The starting design is a 125-residue nanobody (VHH) modeled against bacterial thioredoxin, with all three CDR loops touching the target.

Target sequence: MAVVEITKNNIQEIVESNNMIILDFWATWCAPCRRFAPIFESVAAKHPDVIFGKIDTEAEVELADKFQIKSIPTLMIIKESDIIFSQPGALPEEIFEQIVVKAKEIDMEEVRRENS

Starting nanobody: EVQLVESGGGVVQPGRSLRLSCAASGFTFSVYSMHWVRQAPGKGLEWIGNISVEGIKSYNPSLKSLVTISRDDSTNTLYLQMNSLRAEDTAIYYCARDRRLLVVYSYDIDNLDSWGKGTLVTVSS

A model of the two together, with the target as the first chain:
């Protein structure tokens, strides 16, 4: 089980307890979001070591505003409490999975040091 | 320190091809989208295109048929292949790093945080 529902009530614990999480911001009225959902689920199944979460922007208006979501779907990766990827629009499965693999390999301490 | 060094510029005849290189150091090259930008004499900056960490390429529509961007993460090198060069392609060519990690489909010049000094290409008969 890799896909969880994320709300204002659980997001802080999830971000703090996991090295990396991947977020899909969506809504039921959004046809591109519904088309992306199976892609999100398929990639999640291949990476059970990473939390894949969905945020319903209709139910979580304040959370969507906090993340500055301007359009849906939006795909976001948080690693070690930093947003390292934010992409409006859906991605093809192959590209999305390649991004997930690359994100896992990032040495955040090294990146932060290189840019300090 | 982040460094980008372009090379391969020079004088070429119209109709010829030229390949530019950009050597990167001081940062984790493989996790950044990289861009090429040029500036013709007396003109503003013109975005040429970018290549994502996964190798996805996006180009300025006006240049799409004339250029190809590639990267080699094992040598930390960015490349620009230009074909069928014209006098109007005379410019200083810069490579630049997008400060955002893992960017795929996006260009915003305000996010280009590190630039090389550029390499001059002169297309002249």

Residues are numbered sequentially along each chain, not by an antibody scheme. In CDR3, binder L101, L102, V104 and Y105 cover a largely nonpolar patch that includes target I84, F85, L91, I99 and I106. CDR2 lies along the helix carrying target I95, Q98 and I99. Binder T28 hydrogen-bonds to target E114, and binder Y32 and R97 to target N115. All structures and effects on binding are computed, and none has been tested by experiment. Each step mutates the parent sequence, meaning the best nanobody so far.

The first step, Y32->P, replaces the CDR1 tyrosine that hydrogen-bonds to target N115. Predicted affinity is much lower, and the variant cannot be placed reliably on the target. Proline lacks the tyrosine hydroxyl and restricts the backbone, so it may both remove the bond and distort the loop.

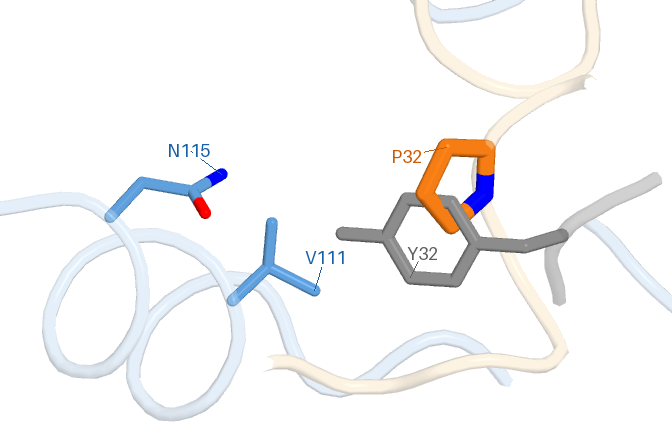
Binder Y32->P near target V111 and N115, with the old side chain in gray, the new one in orange and target residues in blue. Each close-up shows one of several predicted models, with close polar atoms joined by dashes; the text follows the consensus of the predictions, so the two can differ.

E54->V changes a CDR2 glutamate that rests against target Q98 and I99. The mutation is predicted to strengthen binding greatly and enters the parent sequence. The valine keeps both contacts and also reaches target I95. A small hydrocarbon side chain probably suits these two isoleucines better than a carboxylate, which is costly to withdraw from water without a compensating partner.

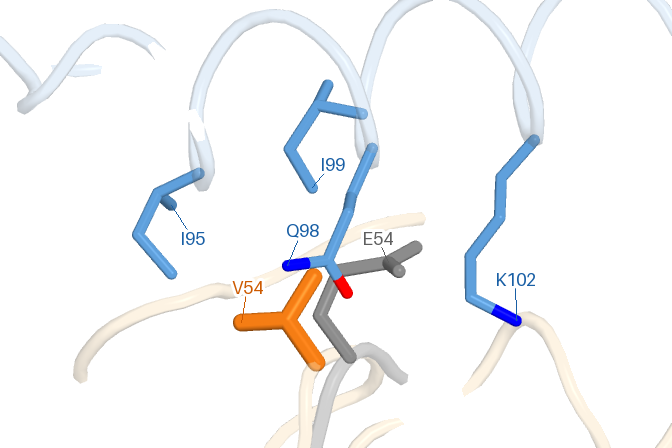
Binder E54->V beside target I95, Q98, I99 and K102.

T28->Y/L102->F alters two loops. The threonine bonds to target E114 through both backbone and side chain, while the leucine sits among target I84, F85, I99, K102, A103 and I106. The calculation strongly disfavors the pair and yields no dependable binding geometry. A phenyl ring may be too bulky for the leucine's site, although either mutation could be responsible.

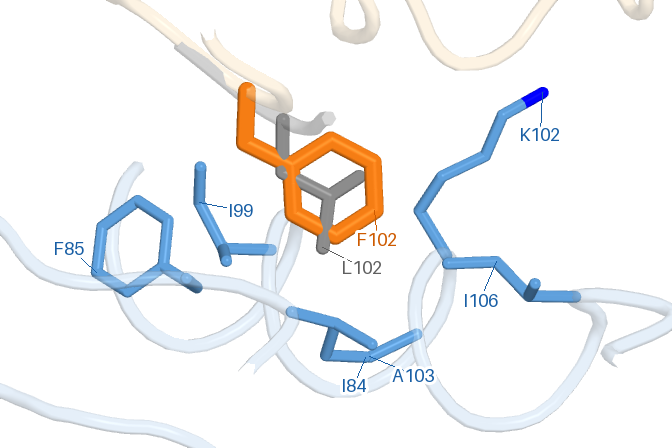
Binder L102->F among target I84, F85, I99, K102, A103 and I106.

In V53->W/V104->F, aromatic residues replace two valines, the first touching target K102 and the second target F85, I95 and I99. The combination is predicted to destabilize the complex severely. The modeled placement is too uncertain to assign new contacts. Crowding by one or both rings is a plausible cause.

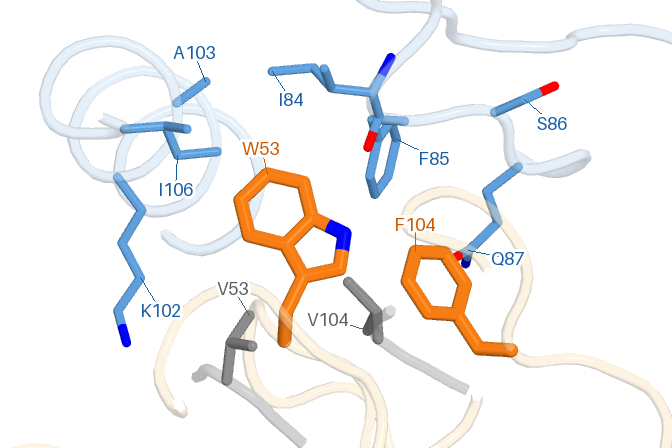
Binder V53->W/V104->F with target I84, F85, S86, Q87, K102, A103 and I106.

V31->I/S106->G lengthens a CDR1 valine lying against target I106 and removes a CDR3 serine side chain with no persistent target contact. Predicted affinity is higher, and both mutations join V54 in the parent sequence. The isoleucine still meets target I106, and the glycine gains no partner. The extra carbon may improve the nonpolar fit, or glycine may let CDR3 settle more easily, but this step cannot separate the two.

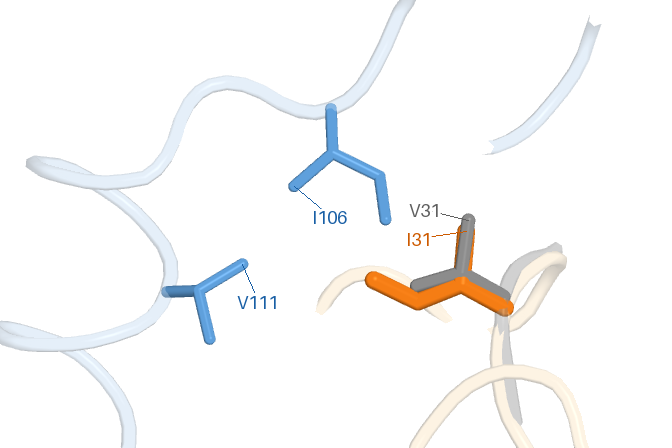
Binder V31->I beside target I106 and V111.

The next step, S52->G, trims a CDR2 serine that has no regular partner on the target. Predicted affinity is essentially unchanged, and the parent sequence keeps serine. The glycine makes no lasting contact either. Elsewhere, binder L102 loses touch with target I99 and binder Y105 with target L91, losses that the outcome does not reflect.

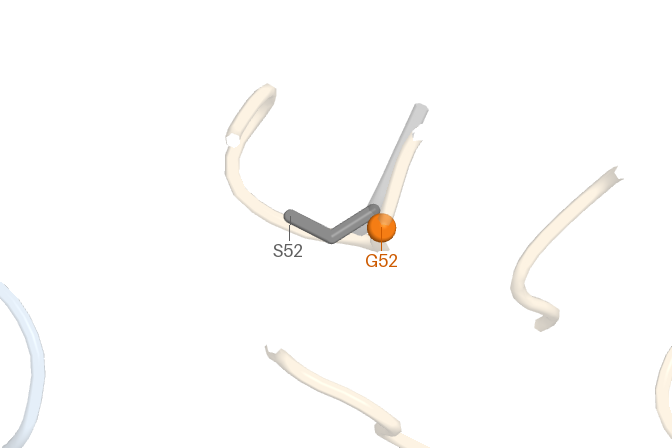
Binder S52->G, with no target residue close enough to be drawn.

Y105->N replaces a CDR3 tyrosine that lies against target Q87 and L91 and forms a backbone hydrogen bond to that glutamine. The change is predicted to weaken binding sharply. Asparagine only grazes target Q87, and the bond and the leucine contact are gone. The broad aromatic ring likely supplies packing that also holds the backbone in position, which a short amide cannot do.

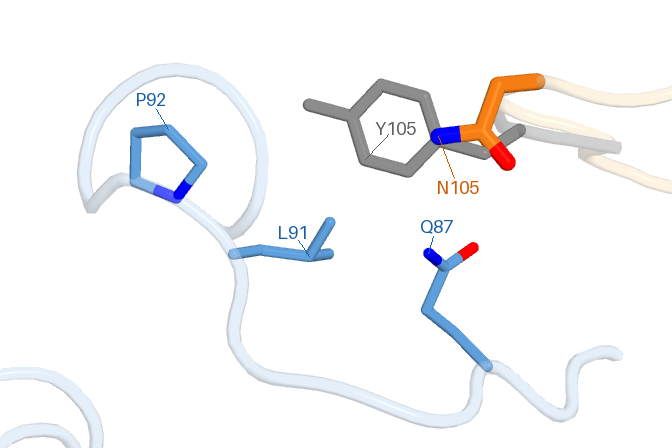
Binder Y105->N near target Q87, L91 and P92.

I56->V/K57->R makes two conservative changes in CDR2, where the isoleucine just brushes target I95 and the lysine has no consistent target contact. The calculation disfavors this variant. The valine now packs against target I95, while the arginine remains unengaged. Binder V104 gains a backbone hydrogen bond to target Q87 and a contact with target L91, but binder L101 parts from target V111. These mixed changes do not readily explain the result.

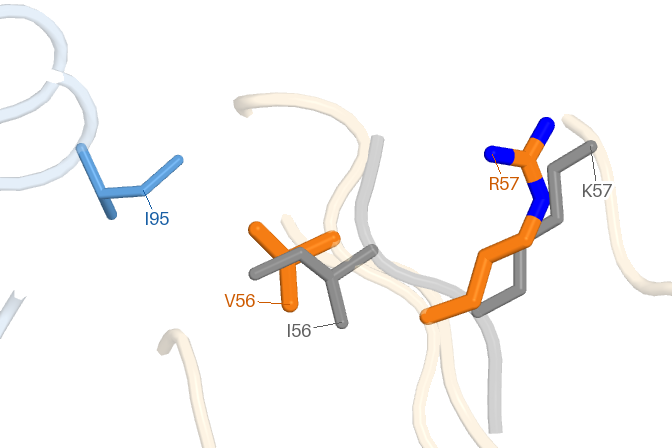
Binder I56->V/K57->R with target I95.

V53->A/Y107->R shortens the valine resting on target K102 and puts a charge in place of a CDR3 tyrosine that does not steadily touch the target. Predicted affinity is far lower. The alanine scarcely reaches target K102, and the arginine finds no partner. Binder V54 loses target I95, although binder V104 gains a backbone bond to target Q87. Looser CDR2 packing may contribute, but this step alone cannot apportion the loss.

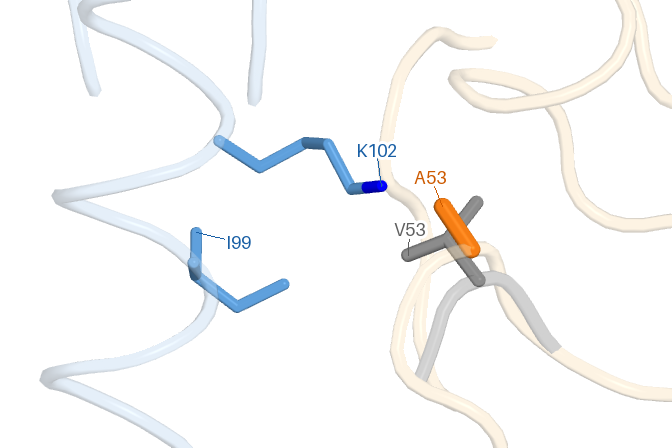
Binder V53->A beside target I99 and K102.

S30->Y/V53->W enlarges two residues near target K102, which the serine touches lightly and the valine more fully. The pair is predicted to destabilize the complex substantially. The tyrosine hydrogen-bonds to target E110 and the backbone of target D107, and the tryptophan spreads over target K102, A103 and I106. The nanobody also shifts, bringing its T28 against target E110 and E114 and moving its I31 from target I106 to V111. Binder Y32 loses its bond to target N115, and binder V54 leaves target I95. The large rings appear to gain their contacts at the expense of the original fit.

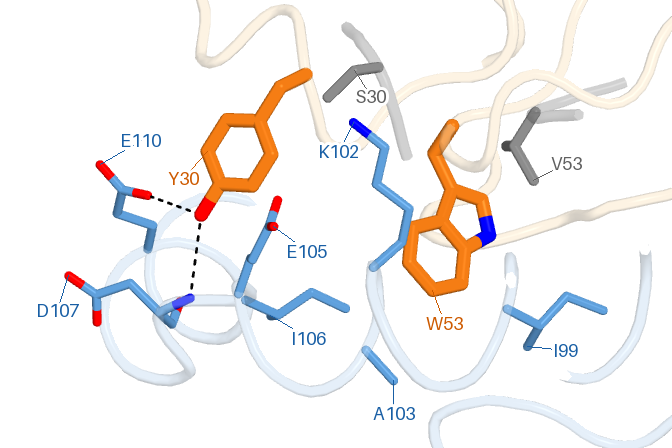
Binder S30->Y/V53->W with target I99, K102, A103, E105, I106, D107 and E110.

T28->R/S30->Y combines the same serine mutation with a change to the threonine bonded to target E114. Predicted affinity is lower than for the parent sequence. The arginine keeps the backbone bond and forms salt bridges with target E110 and E114, while the tyrosine only skims target K102 and E105. Surface salt bridges often give little net benefit once water is displaced and a flexible side chain is fixed, which may apply here. The tyrosine could also carry the cost.

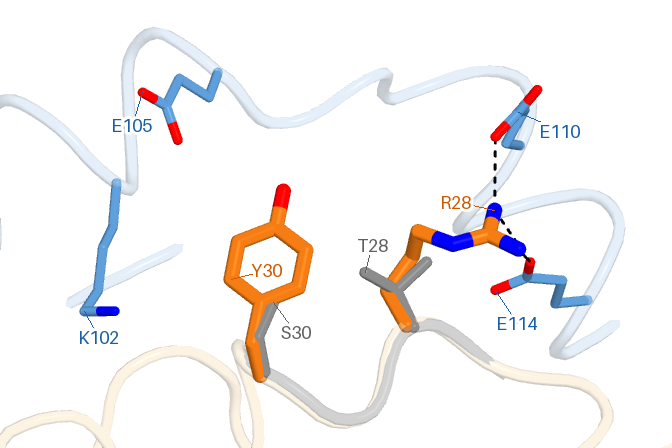
Binder T28->R/S30->Y near target K102, E105, E110 and E114.

L102->V removes one carbon from the side chain nestled among target F85, I99, K102, A103 and I106. It is heavily disfavored by the calculation, and no trustworthy bound arrangement emerges. Valine is shorter and branches closer to the backbone, so it probably cannot fill this site as leucine does.

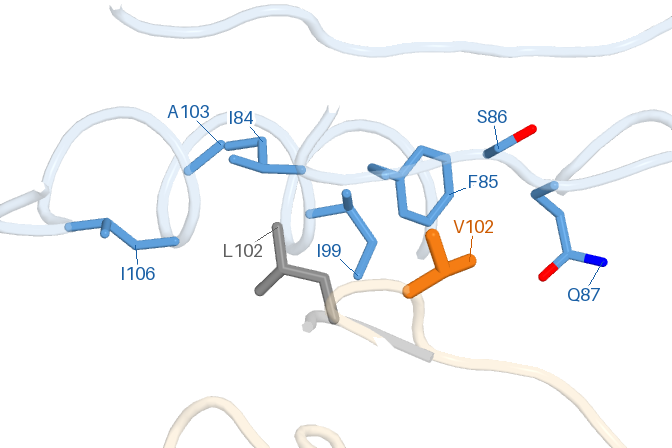
Binder L102->V, laid onto the parent's pose, with target I84, F85, S86, Q87, I99, A103 and I106.

T28->H/V104->Q exchanges the threonine bonded to target E114 and the valine that meets target F85, I95 and I99. Together they are predicted to weaken binding markedly. The histidine hydrogen-bonds to target E110 and E114. The glutamine retains target F85 and I99 and adds a backbone bond to target Q87, but no longer meets target I95. Binder V54 and L102 both lose target I99, and binder Y105 stops packing against target Q87. A polar amide may disturb this hydrophobic cluster, though its effect is not isolated.

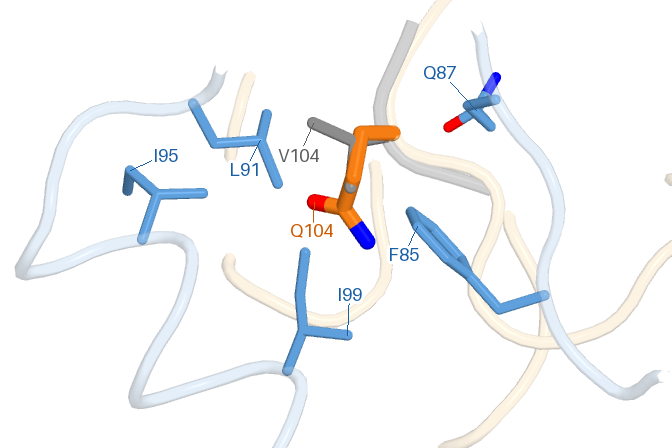
Binder V104->Q among target F85, Q87, L91, I95 and I99.

S33->A takes the hydroxyl from a CDR1 serine without a sustained target contact. The calculation shows no clear preference, so the parent sequence stands. Alanine likewise stays out of the interface, suggesting that this hydroxyl matters little to the modeled complex.

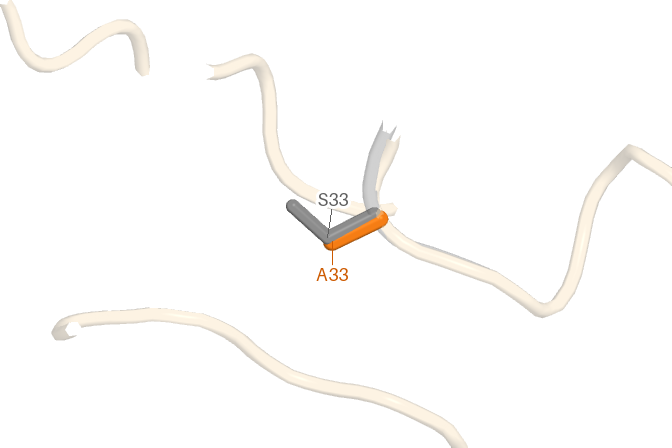
Binder S33->A, with no target residue within drawing distance.

Y107->R now appears alone, replacing the CDR3 tyrosine that lacks a stable target partner. The mutation is predicted to destabilize the complex. Arginine has no such partner either, so direct contacts offer no explanation, and an effect on loop shape or charge is possible. The loss is smaller than with V53->A/Y107->R, which suggests that the alanine adds a penalty in that pair.

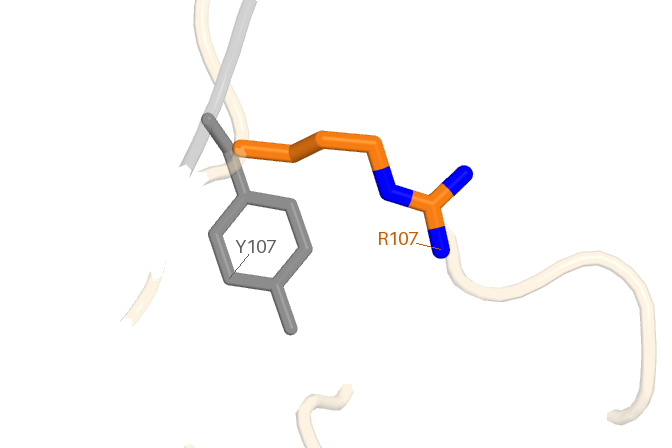
Binder Y107->R, with no target residue near enough to show.

L102->I substitutes an isomer for the leucine surrounded by target F85, I99, K102, A103 and I106. Predicted affinity is much lower. Isoleucine touches the same residues, while binder V104 loses target I95. Like valine, isoleucine branches next to the backbone, so the likely problem is a shape that fits less well and nudges the neighboring loop residues.

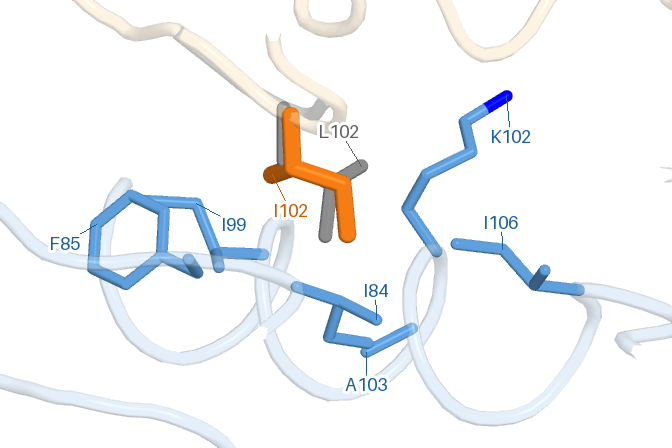
Binder L102->I among target I84, F85, I99, K102, A103 and I106.

T28->A/I56->V shortens both the threonine bonded to target E114 and the isoleucine at the edge of target I95. This variant is strongly disfavored by the calculation. Alanine preserves the backbone bond but loses the side-chain bond, and the valine's contact with target I95 stays marginal. The missing hydroxyl is a plausible cause, but I56->V occurs in another disfavored pair and may share responsibility.

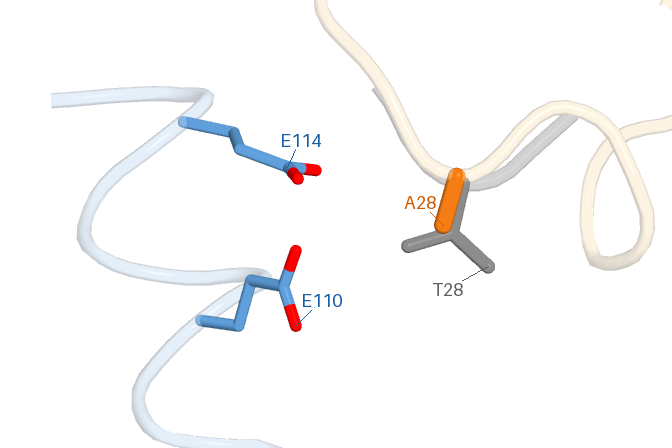
Binder T28->A beside target E110 and E114.

The best design overall carries V31->I/E54->V/S106->G. Its predicted affinity is much higher than that of the starting nanobody, and its interface is modeled with confidence.

Final nanobody: EVQLVESGGGVVQPGRSLRLSCAASGFTFSIYSMHWVRQAPGKGLEWIGNISVVGIKSYNPSLKSLVTISRDDSTNTLYLQMNSLRAEDTAIYYCARDRRLLVVYGYDIDNLDSWGKGTLVTVSS

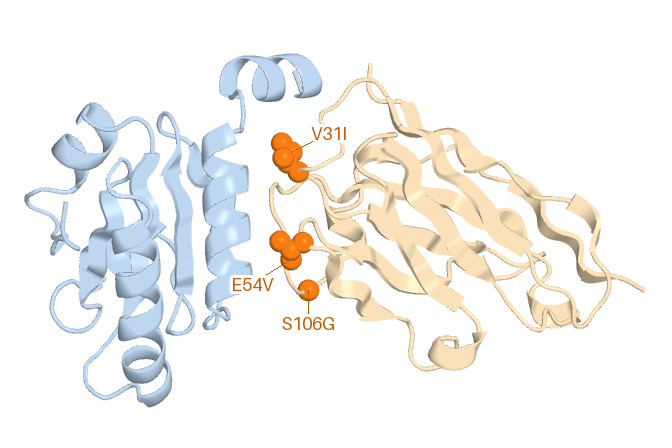
The whole final complex, with the target in pale blue, the binder in pale orange and side chains that differ from the start as orange spheres.

Against this target, the predictions favor a closely fitted hydrophobic center bordered by hydrogen bonds. Binder position 102 favors leucine over valine or isoleucine in the site between target F85 and the helix bearing I99 and A103. Around it, the preferred design keeps L101 against target I84 and V111, a compact nonpolar V104 against target F85, I95 and I99, and an aromatic Y105 over target Q87 and L91. The clearest predicted gain comes from valine in place of glutamate at binder position 54, facing target I95 and I99. Valine is also retained at binder position 53, beside target K102, while binder I31 and G106 are supported only as a pair. At the polar edge, the calculation favors keeping binder T28 bonded to target E114, and binder Y32, alongside the unvaried R97, bonded to target N115.

The predictions argue against proline at binder position 32, asparagine at 105 and arginine at 107. Less directly, because the evidence comes from paired mutations, they discourage large rings at binder positions 30, 53, 102 and 104, alanine at 53, valine at 56 and a polar side chain at 104. Added hydrogen bonds or salt bridges do not by themselves bring higher predicted affinity, and the favored changes are modest ones that preserve the existing nonpolar fit.